Interviewer: The target is a creatininase family protein from the TACK group: MKKHLLQEMSWVEAKDYFAKNDIVILPVGSTEQHGPQNPLGTDHIVAASLASEVARRTGVITLPVIPYGMSLHHMGFPGTIAVESEVFASYVFSVVKSLNRWGSNLWLY

The starting minibinder is: QHHGIRVVIIEVDVDDDGDILIYIYDNGRMYTFRVNLRTGEVERLDDDDDPVRVVIIVDDDGSVVAIINPDDDDQ

The predicted pose of the binder on its target:
């Protein structure tokens, strides 16, 4: 049974995956209000669940969800976490950039 | 600069009416879908000219899944 969530894999399992595969899923959602009856994590919970099911069906692993987005229009509601656009873009870029190391054969040694 | 890993970003935004907006970023393209949870209908909202490399599937219980074809390299 193959794991499909990066966060549940050891570094050895990740090494084996990236020796054979050059694709991952990065789910993104936010922490913001969705009405008084819905949890603040509605977006990122749905994003993580969708990515997990895609990963399970395709064999393409998913990264842990990014649970914070730009959410500025929700800052009037308690519990909202907003990330400024430049910070968010830089954070996502750094995540993607880190993965470039694993797409090479540098670890075959 | 060499980039060896294709990163497919799946962003979800659930609106106040409970409709699910799904943004998929792949190879510099963005695909946008809206899912109506009451009916299970999926609508593509982005420009229609680009080939779709991702399939959105809605299960019988209203769960939304997207399938990404990792081998879709159309010559």
């Amino acid at each position: 049974m193959k794991k499909h969530l990066l966060q549940e894999m050891s570094w050895v399992e990740a090494k084996d995956y990236f020796a054979k595969n050059d694709i991952v899923i990065l789910p993104v959602g936010s922490t913001e209000q969705h009405g008084p009856q819905n949890p603040l994590g509605t977006d990122h919970i749905v994003a993580a669940s969708l990515a997990s099911e895609v990963a399970r069906r395709t064999g393409v692993i998913t990264l842990p969800v990014i649970p914070y987005g730009m959410s500025l229009h929700h800052m009037g509601f308690p519990g909202t976490i907003a990330v400024e656009s430049e910070v968010f873009a830089s954070y996502v870029f750094s995540v993607v950039k880190s993965l470039n190391r694993w797409g090479s054969n540098l670890w075959l040694y | 600069q060499h980039h060896g890993i294709r990163v497919v970003i799946i962003e979800v935004d659930v609106d106040d009416d409970g409709d699910i907006l799904i943004y998929i970023y792949d190879n510099g393209r963005m695909y946008t879908f809206r899912v109506n949870l009451r009916t299970g209908e999926v609508e593509r909202l982005d420009d229609d000219d680009d080939p779709v490399r991702v399939v959105i599937i809605v299960d019988d219980d209203g769960s939304v899944v997207a399938i990404i074809n990792p081998d879709d390299d159309d010559q």

Designer: All structures here, and all gains, losses and neutral effects, are computational estimates rather than measurements.

Interviewer: The first trial is D59E+I67K. Binder D59 forms a salt bridge with target R57 near the like-charged E53, and binder I67 grazes that same helix. Is binding preserved, improved or reduced?

Designer: Preserved, by prediction, so the starting design remains our reference. Binder E59 keeps the bridge and escapes the close approach to target E53, while K67 finds no lasting partner. Either acid seems to serve at position 59.

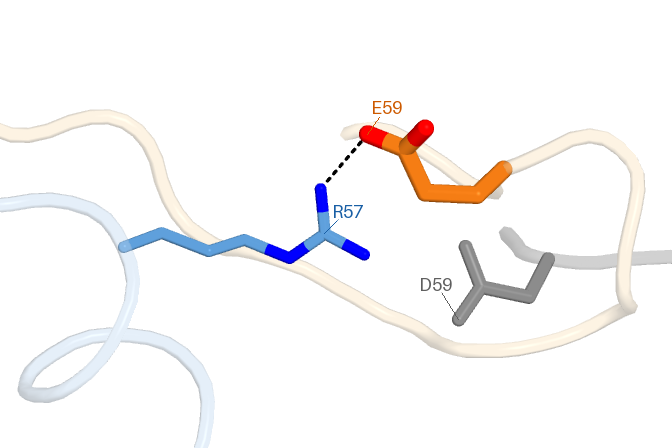
Binder change D59E beside target R57, with the old side chain gray, the new one orange and the target blue. These views use one predicted model apiece and draw its polar contacts as dashes; the discussion ignores those that don't recur across predictions.

Interviewer: Binder D16 brushes target Q33 and H34, and binder V64 brushes target L50. Does D16A+V64T gain or lose affinity?

Designer: Neither is predicted, and the reference stands. The new residues make no consistent contact, and there was probably little to lose.

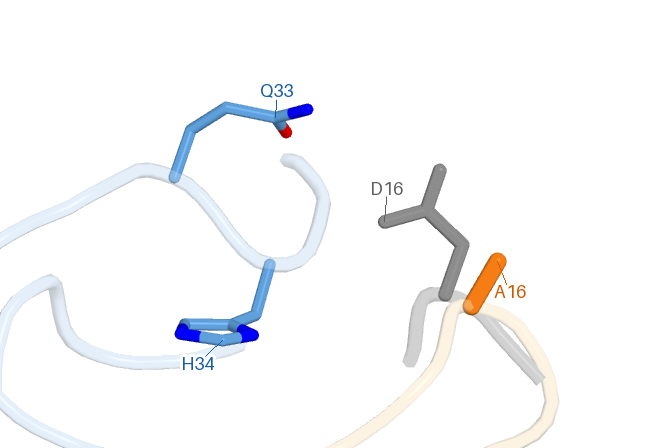
Binder change D16A with target Q33 and H34.

Interviewer: For I5L+A66K, which way does binding move? Binder I5 nestles among target F18, D22, V24, L99, W102 and G103, while binder A66 skims target L50 and V54.

Designer: Downward: predicted binding deteriorates. Binder L5 trades target W102 and G103 for I23 and N100, and binder K66 holds nothing steadily. The pose shifts, bringing binder I56 against target V92 but breaking contacts with target I25, E53 and R57. A lysine beside hydrophobic residues may be responsible, though it isn't tested alone.

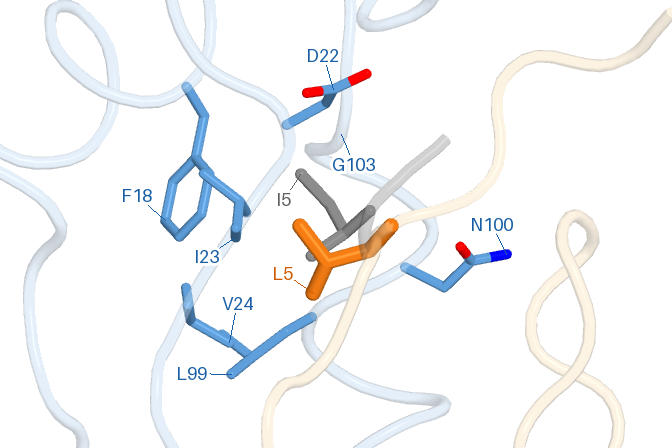
Binder change I5L among target F18, D22, I23, V24, L99 and N100.

Interviewer: Suppose the changes are I5V+V14A. Binder I5 occupies that same pocket, and V14 rests on target T42 while its backbone bonds to target H34 and D43. What happens to binding?

Designer: It is expected to stay put, so neither is kept. Binder V5 retains much of the pocket and adds a backbone hydrogen bond to target N100. Binder A14 loses target T42 but keeps its backbone bonds, which may matter more than its side chain.

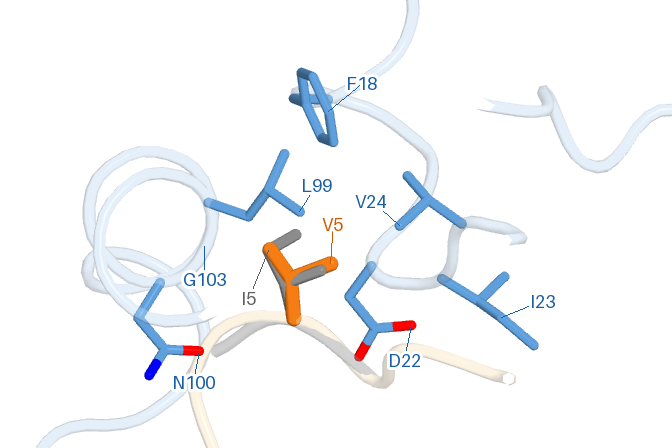
Binder change I5V among target F18, D22, I23, V24, L99 and N100.

Interviewer: Is V7T+E11R+V12I+A66L favourable or unfavourable? In the binder's first strand, V7 meets target V24, L26 and V96, E11 meets target V28, and V12 meets target V28, V46 and A47. Binder A66 only skims the helix.

Designer: Neither; it looks neutral in the prediction, and the reference stays. The strand positions keep their partners. Binder L66 now presses against target L50 and V54, but binder I10 and I22 let go of L50, so gains and losses may cancel.

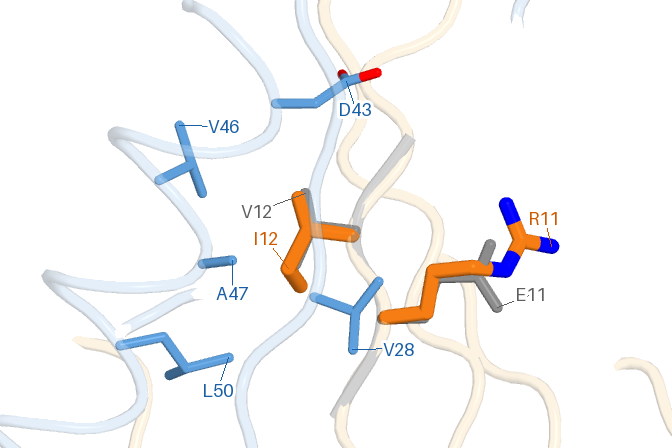
Binder changes V12I+E11R with target V28, D43, V46, A47 and L50.

Interviewer: Does I10H+P70I push affinity up or down? Binder I10 lies against target I25 and L50 and pairs its backbone with target L26 and V28. Binder P70 touches target V60.

Designer: Down, as computed. The binder can't be placed reliably, so its new contacts are unknown. A polar histidine plausibly suits the hydrophobic space between the target's strand and helix poorly, but P70I could contribute.

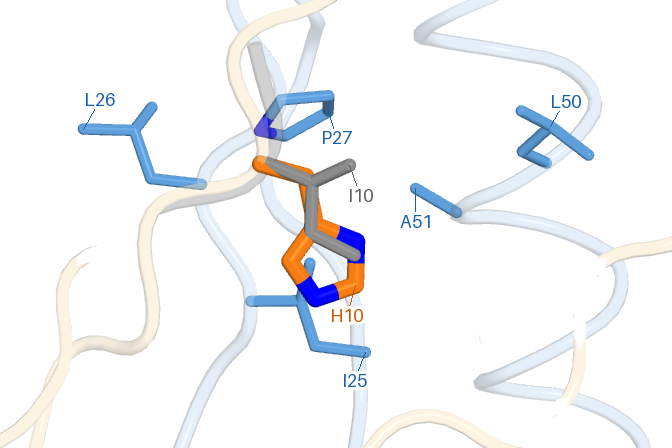
Binder change I10H with target I25, L26, P27, L50 and A51.

Interviewer: Is binding preserved, improved or reduced after R6K+I22W+A66S+I68L? Binder R6 pairs with target D22 and V24 and leans on I23. Binder I22 touches target L50, with A66 nearby, and binder I68 touches target I25 and V54.

Designer: Greatly reduced, by prediction, with no dependable pose. Tryptophan may be too bulky beside target L50, although the four changes can't be separated.

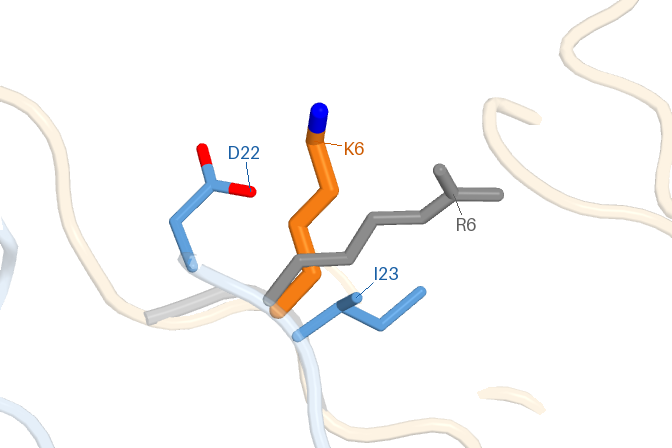
Binder change R6K with target D22 and I23.

Interviewer: Does V8A+V12I+D13N+A66Q gain or lose affinity? Binder V8 and V12 pair with the target's strand, touching its I23 and its V46 and A47 respectively. Binder D13 sits near target E32 and D43, and binder A66 near target L50 and V54.

Designer: It loses a great deal of predicted affinity, and no trustworthy pose emerges. V12I was tolerated earlier, so suspicion falls on the others or the combination. Alanine at position 8, for instance, offers less hydrophobic surface and favours strands less than valine.

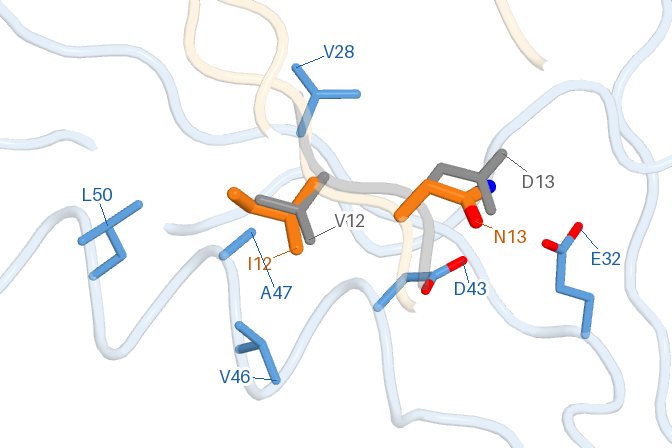
Binder changes V12I+D13N with target V28, E32, D43, V46 and A47.

Interviewer: Which direction does binding take with V12R+V14L? Binder V12 sits against target V46 and A47, and binder V14 against target T42.

Designer: Steeply downward in the prediction, leaving the placement uncertain. Position 12 accepted isoleucine, so a long, charged arginine in that hydrophobic spot is a likely cause, though the leucine may share the blame.

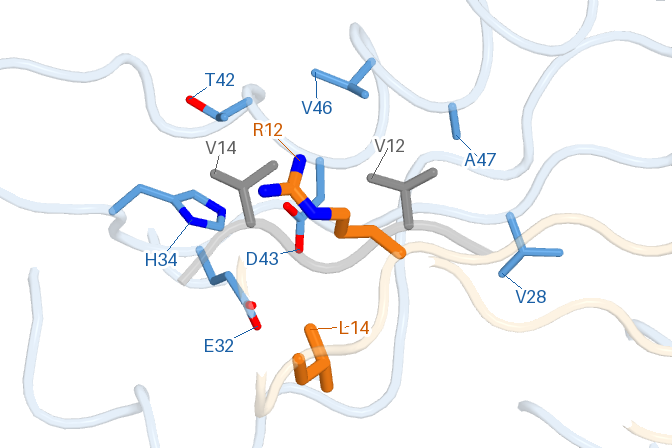
Binder changes V12R+V14L with target V28, H34, T42, D43, V46 and A47.

Interviewer: Binder I20 touches target V46, and binder D59 bridges to target R57. What happens with I20L+D59E?

Designer: Modelled binding holds about level, and the reference is unchanged. Both new residues keep those partners, as seems reasonable for such conservative changes.

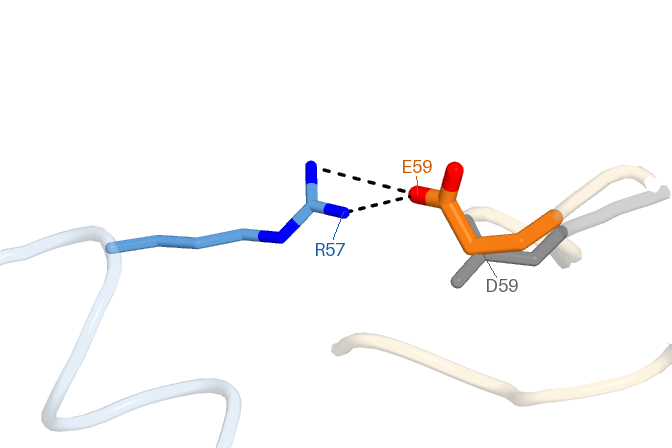
Binder change D59E with target R57.

Interviewer: Is V7A+I10L+I22Y+P70E favourable or unfavourable? Binder V7 contacts target V24, L26 and V96, binder I10 and I22 share target L50, and binder P70 meets target V60.

Designer: Unfavourable, as predicted, and the pose is too uncertain to read. All four changes alter hydrophobic contacts, so poorer fit and added polarity may combine.

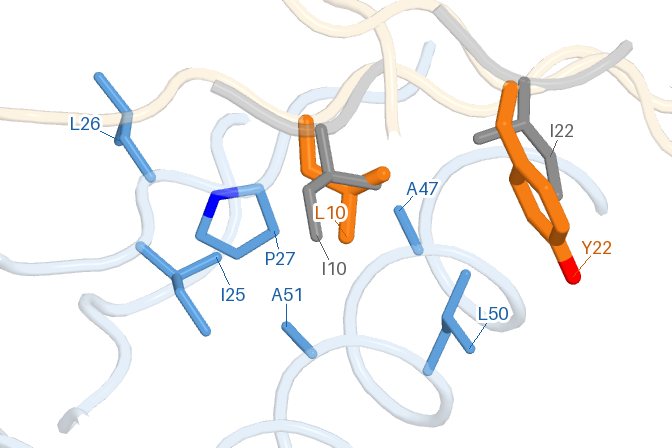
Binder changes I10L+I22Y with target I25, L26, P27, A47, L50 and A51.

Interviewer: Does D13H+N27R+D59E+I68L send affinity up or down? Binder D13 faces the target acids E32 and D43, and binder N27 has no regular partner. Binder D59 bridges to target R57, and binder I68 lies on target I25 and V54.

Designer: Up, by prediction, and this becomes the reference. Binder H13 hydrogen-bonds to target D43, E59 keeps the bridge, R27 stays free and L68 makes only light contact. Binder I5 also gains a backbone bond to target N100. Replacing charge repulsion with a hydrogen bond is the likeliest explanation, since D59E appeared in neutral trials, but D13H isn't isolated.

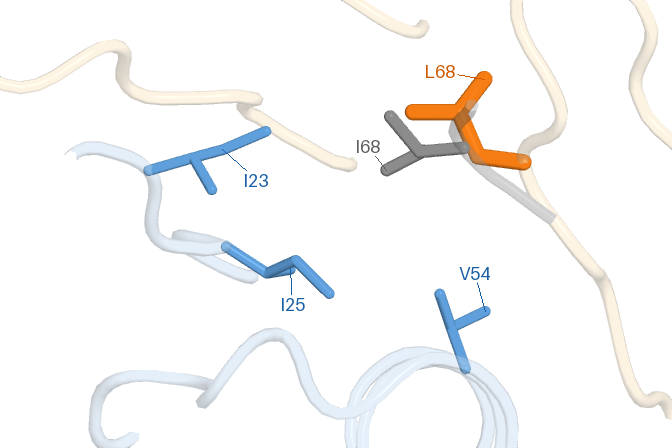
Binder change I68L with target I23, I25 and V54.

Interviewer: In this reference, binder V65 rests on target E53 and R57, and binder I67 also meets R57. Is binding preserved, improved or reduced following V65W+I67K?

Designer: Improved, in the prediction, and both are carried forward. Binder W65 spreads across target E53, V54, R57 and T58, while binder K67 has no stable contact. Binder H13, V14 and E59 also settle more closely against the target. The broad ring probably helps by covering more helix, given that I67K appeared earlier without a gain.

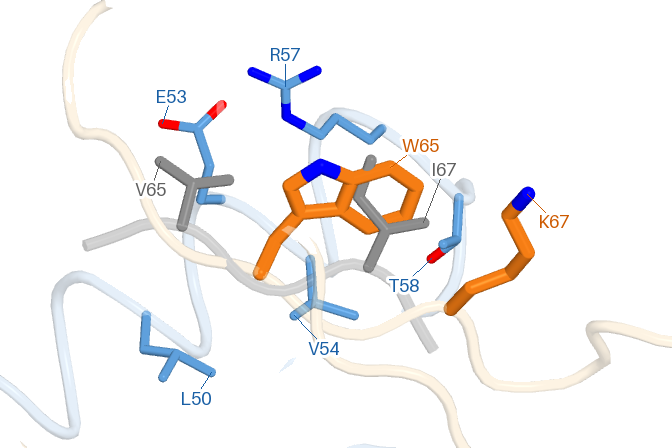
Binder changes V65W+I67K with target L50, E53, V54, R57 and T58.

Interviewer: Does H13D+G40R+W65V+L68I gain or lose affinity? Binder H13 bonds to target D43, G40 has no partner, W65 covers the helix, and L68 now lies against target I25, V54 and V60.

Designer: It loses predicted affinity, so the reference holds. Binder D13 again faces like charges, V65 keeps only target R57, I68 makes glancing contacts and R40 engages nothing. Three changes undo earlier ones, which supports their value as a group.

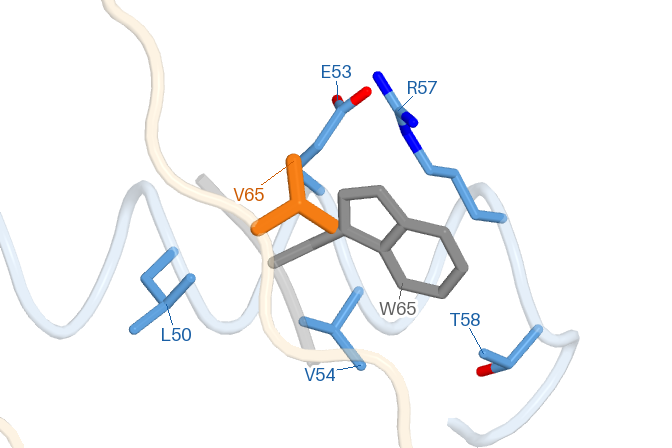
Binder change W65V with target L50, E53, V54, R57 and T58.

Interviewer: Which way does binding go with G4T+I22L+E59T+V64T? Binder G4 grazes target D22 and N100, and binder I22 touches target L50. Binder E59 bridges to target R57, and binder V64 brushes target L50 and E53.

Designer: Downward, as modelled. The pose moves, and binder T59 and T64 lose touch with the target, while T4 and L22 keep similar contacts. Binder I10 also parts from target L50, and binder H13 loosens against target D43. The lost salt bridge is a plausible cause, as V64T was tolerated before.

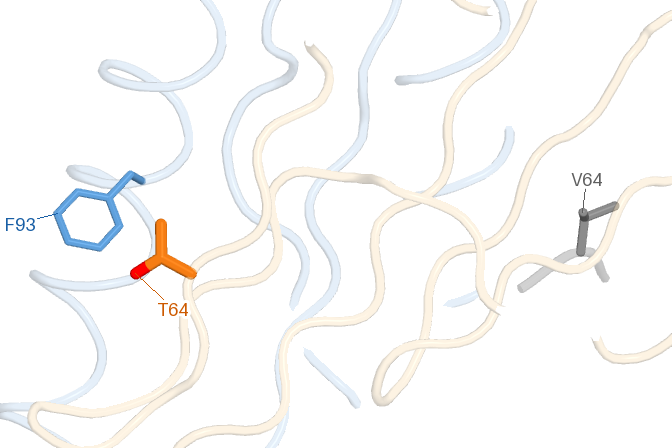
Binder change V64T with target F93, the old binder laid onto the new pose.

Interviewer: Binder I20 touches target V46, while binder V52 sits in a loop without a lasting target contact. What happens with I20L+V52A?

Designer: Predicted binding increases, making this the reference. Binder L20 still touches target V46, and A52 remains unengaged, so the contacts don't explain the gain. I20L was neutral alongside D59E, which hints at V52A or the altered background.

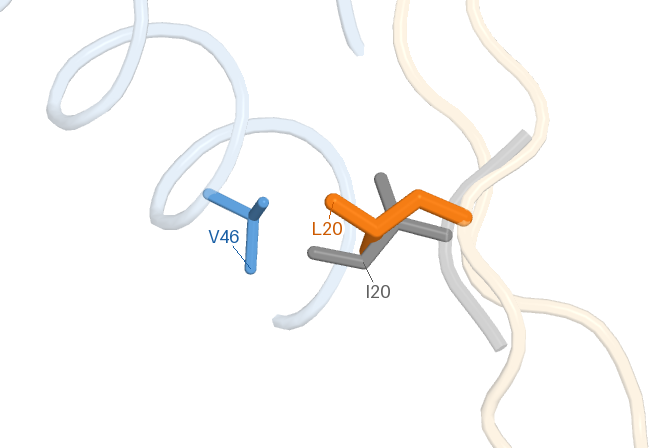
Binder change I20L with target V46.

Interviewer: Is I5F+V14A+I22F+L68V favourable or unfavourable? Binder I5 fills the pocket by target F18 and L99, and binder V14 meets target T42 and V46. Binder I22 touches target L50, and binder L68 touches target I25, V54 and V60.

Designer: Strongly unfavourable, by prediction, with no reliable pose. The phenylalanines may crowd sites suited to smaller side chains, while the other changes trim hydrophobic contact. No single change can be blamed.

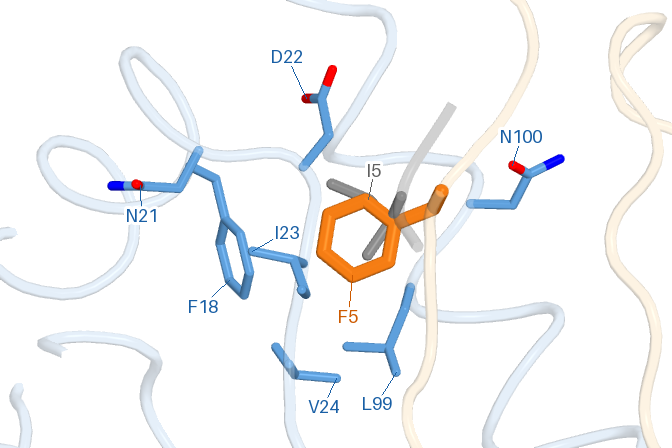
Binder change I5F among target F18, D22, I23, V24, L99 and N100.

Interviewer: Which design comes out best overall?

Designer: The one carrying D13H+I20L+N27R+V52A+D59E+V65W+I67K+I68L. It is predicted to bind far better than the start, with a confidently modelled interface.

Its sequence is: QHHGIRVVIIEVHVDDDGDLLIYIYDRGRMYTFRVNLRTGEVERLDDDDDPARVVIIVEDDGSVWAKLNPDDDDQ

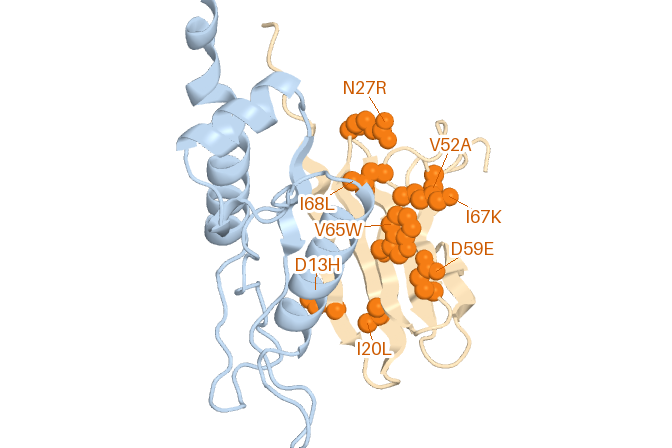
The final complex, with the target pale blue, the binder pale orange and side chains that differ from the start as orange spheres.

Interviewer: What does this target want from a binder?

Designer: The predictions favour a strand, binder residues 6 to 12, whose backbone pairs with target D22 to V28. Around it they favour medium-sized aliphatic side chains: binder position 5 by target F18 and L99, position 8 on target I23, positions 10 and 22 on target L50, positions 12 and 20 on target V46, and position 68 by target I25 and V54.

They also favour histidine over aspartate at binder position 13, facing target D43, an acid at 59 for target R57, and tryptophan at 65 across the target helix from E53 to T58. They disfavour aromatic bulk at binder positions 5 and 22, polar or charged residues at 10 and 12, and loss of the acid at 59. Because these changes came in groups, each single-position preference remains an inference.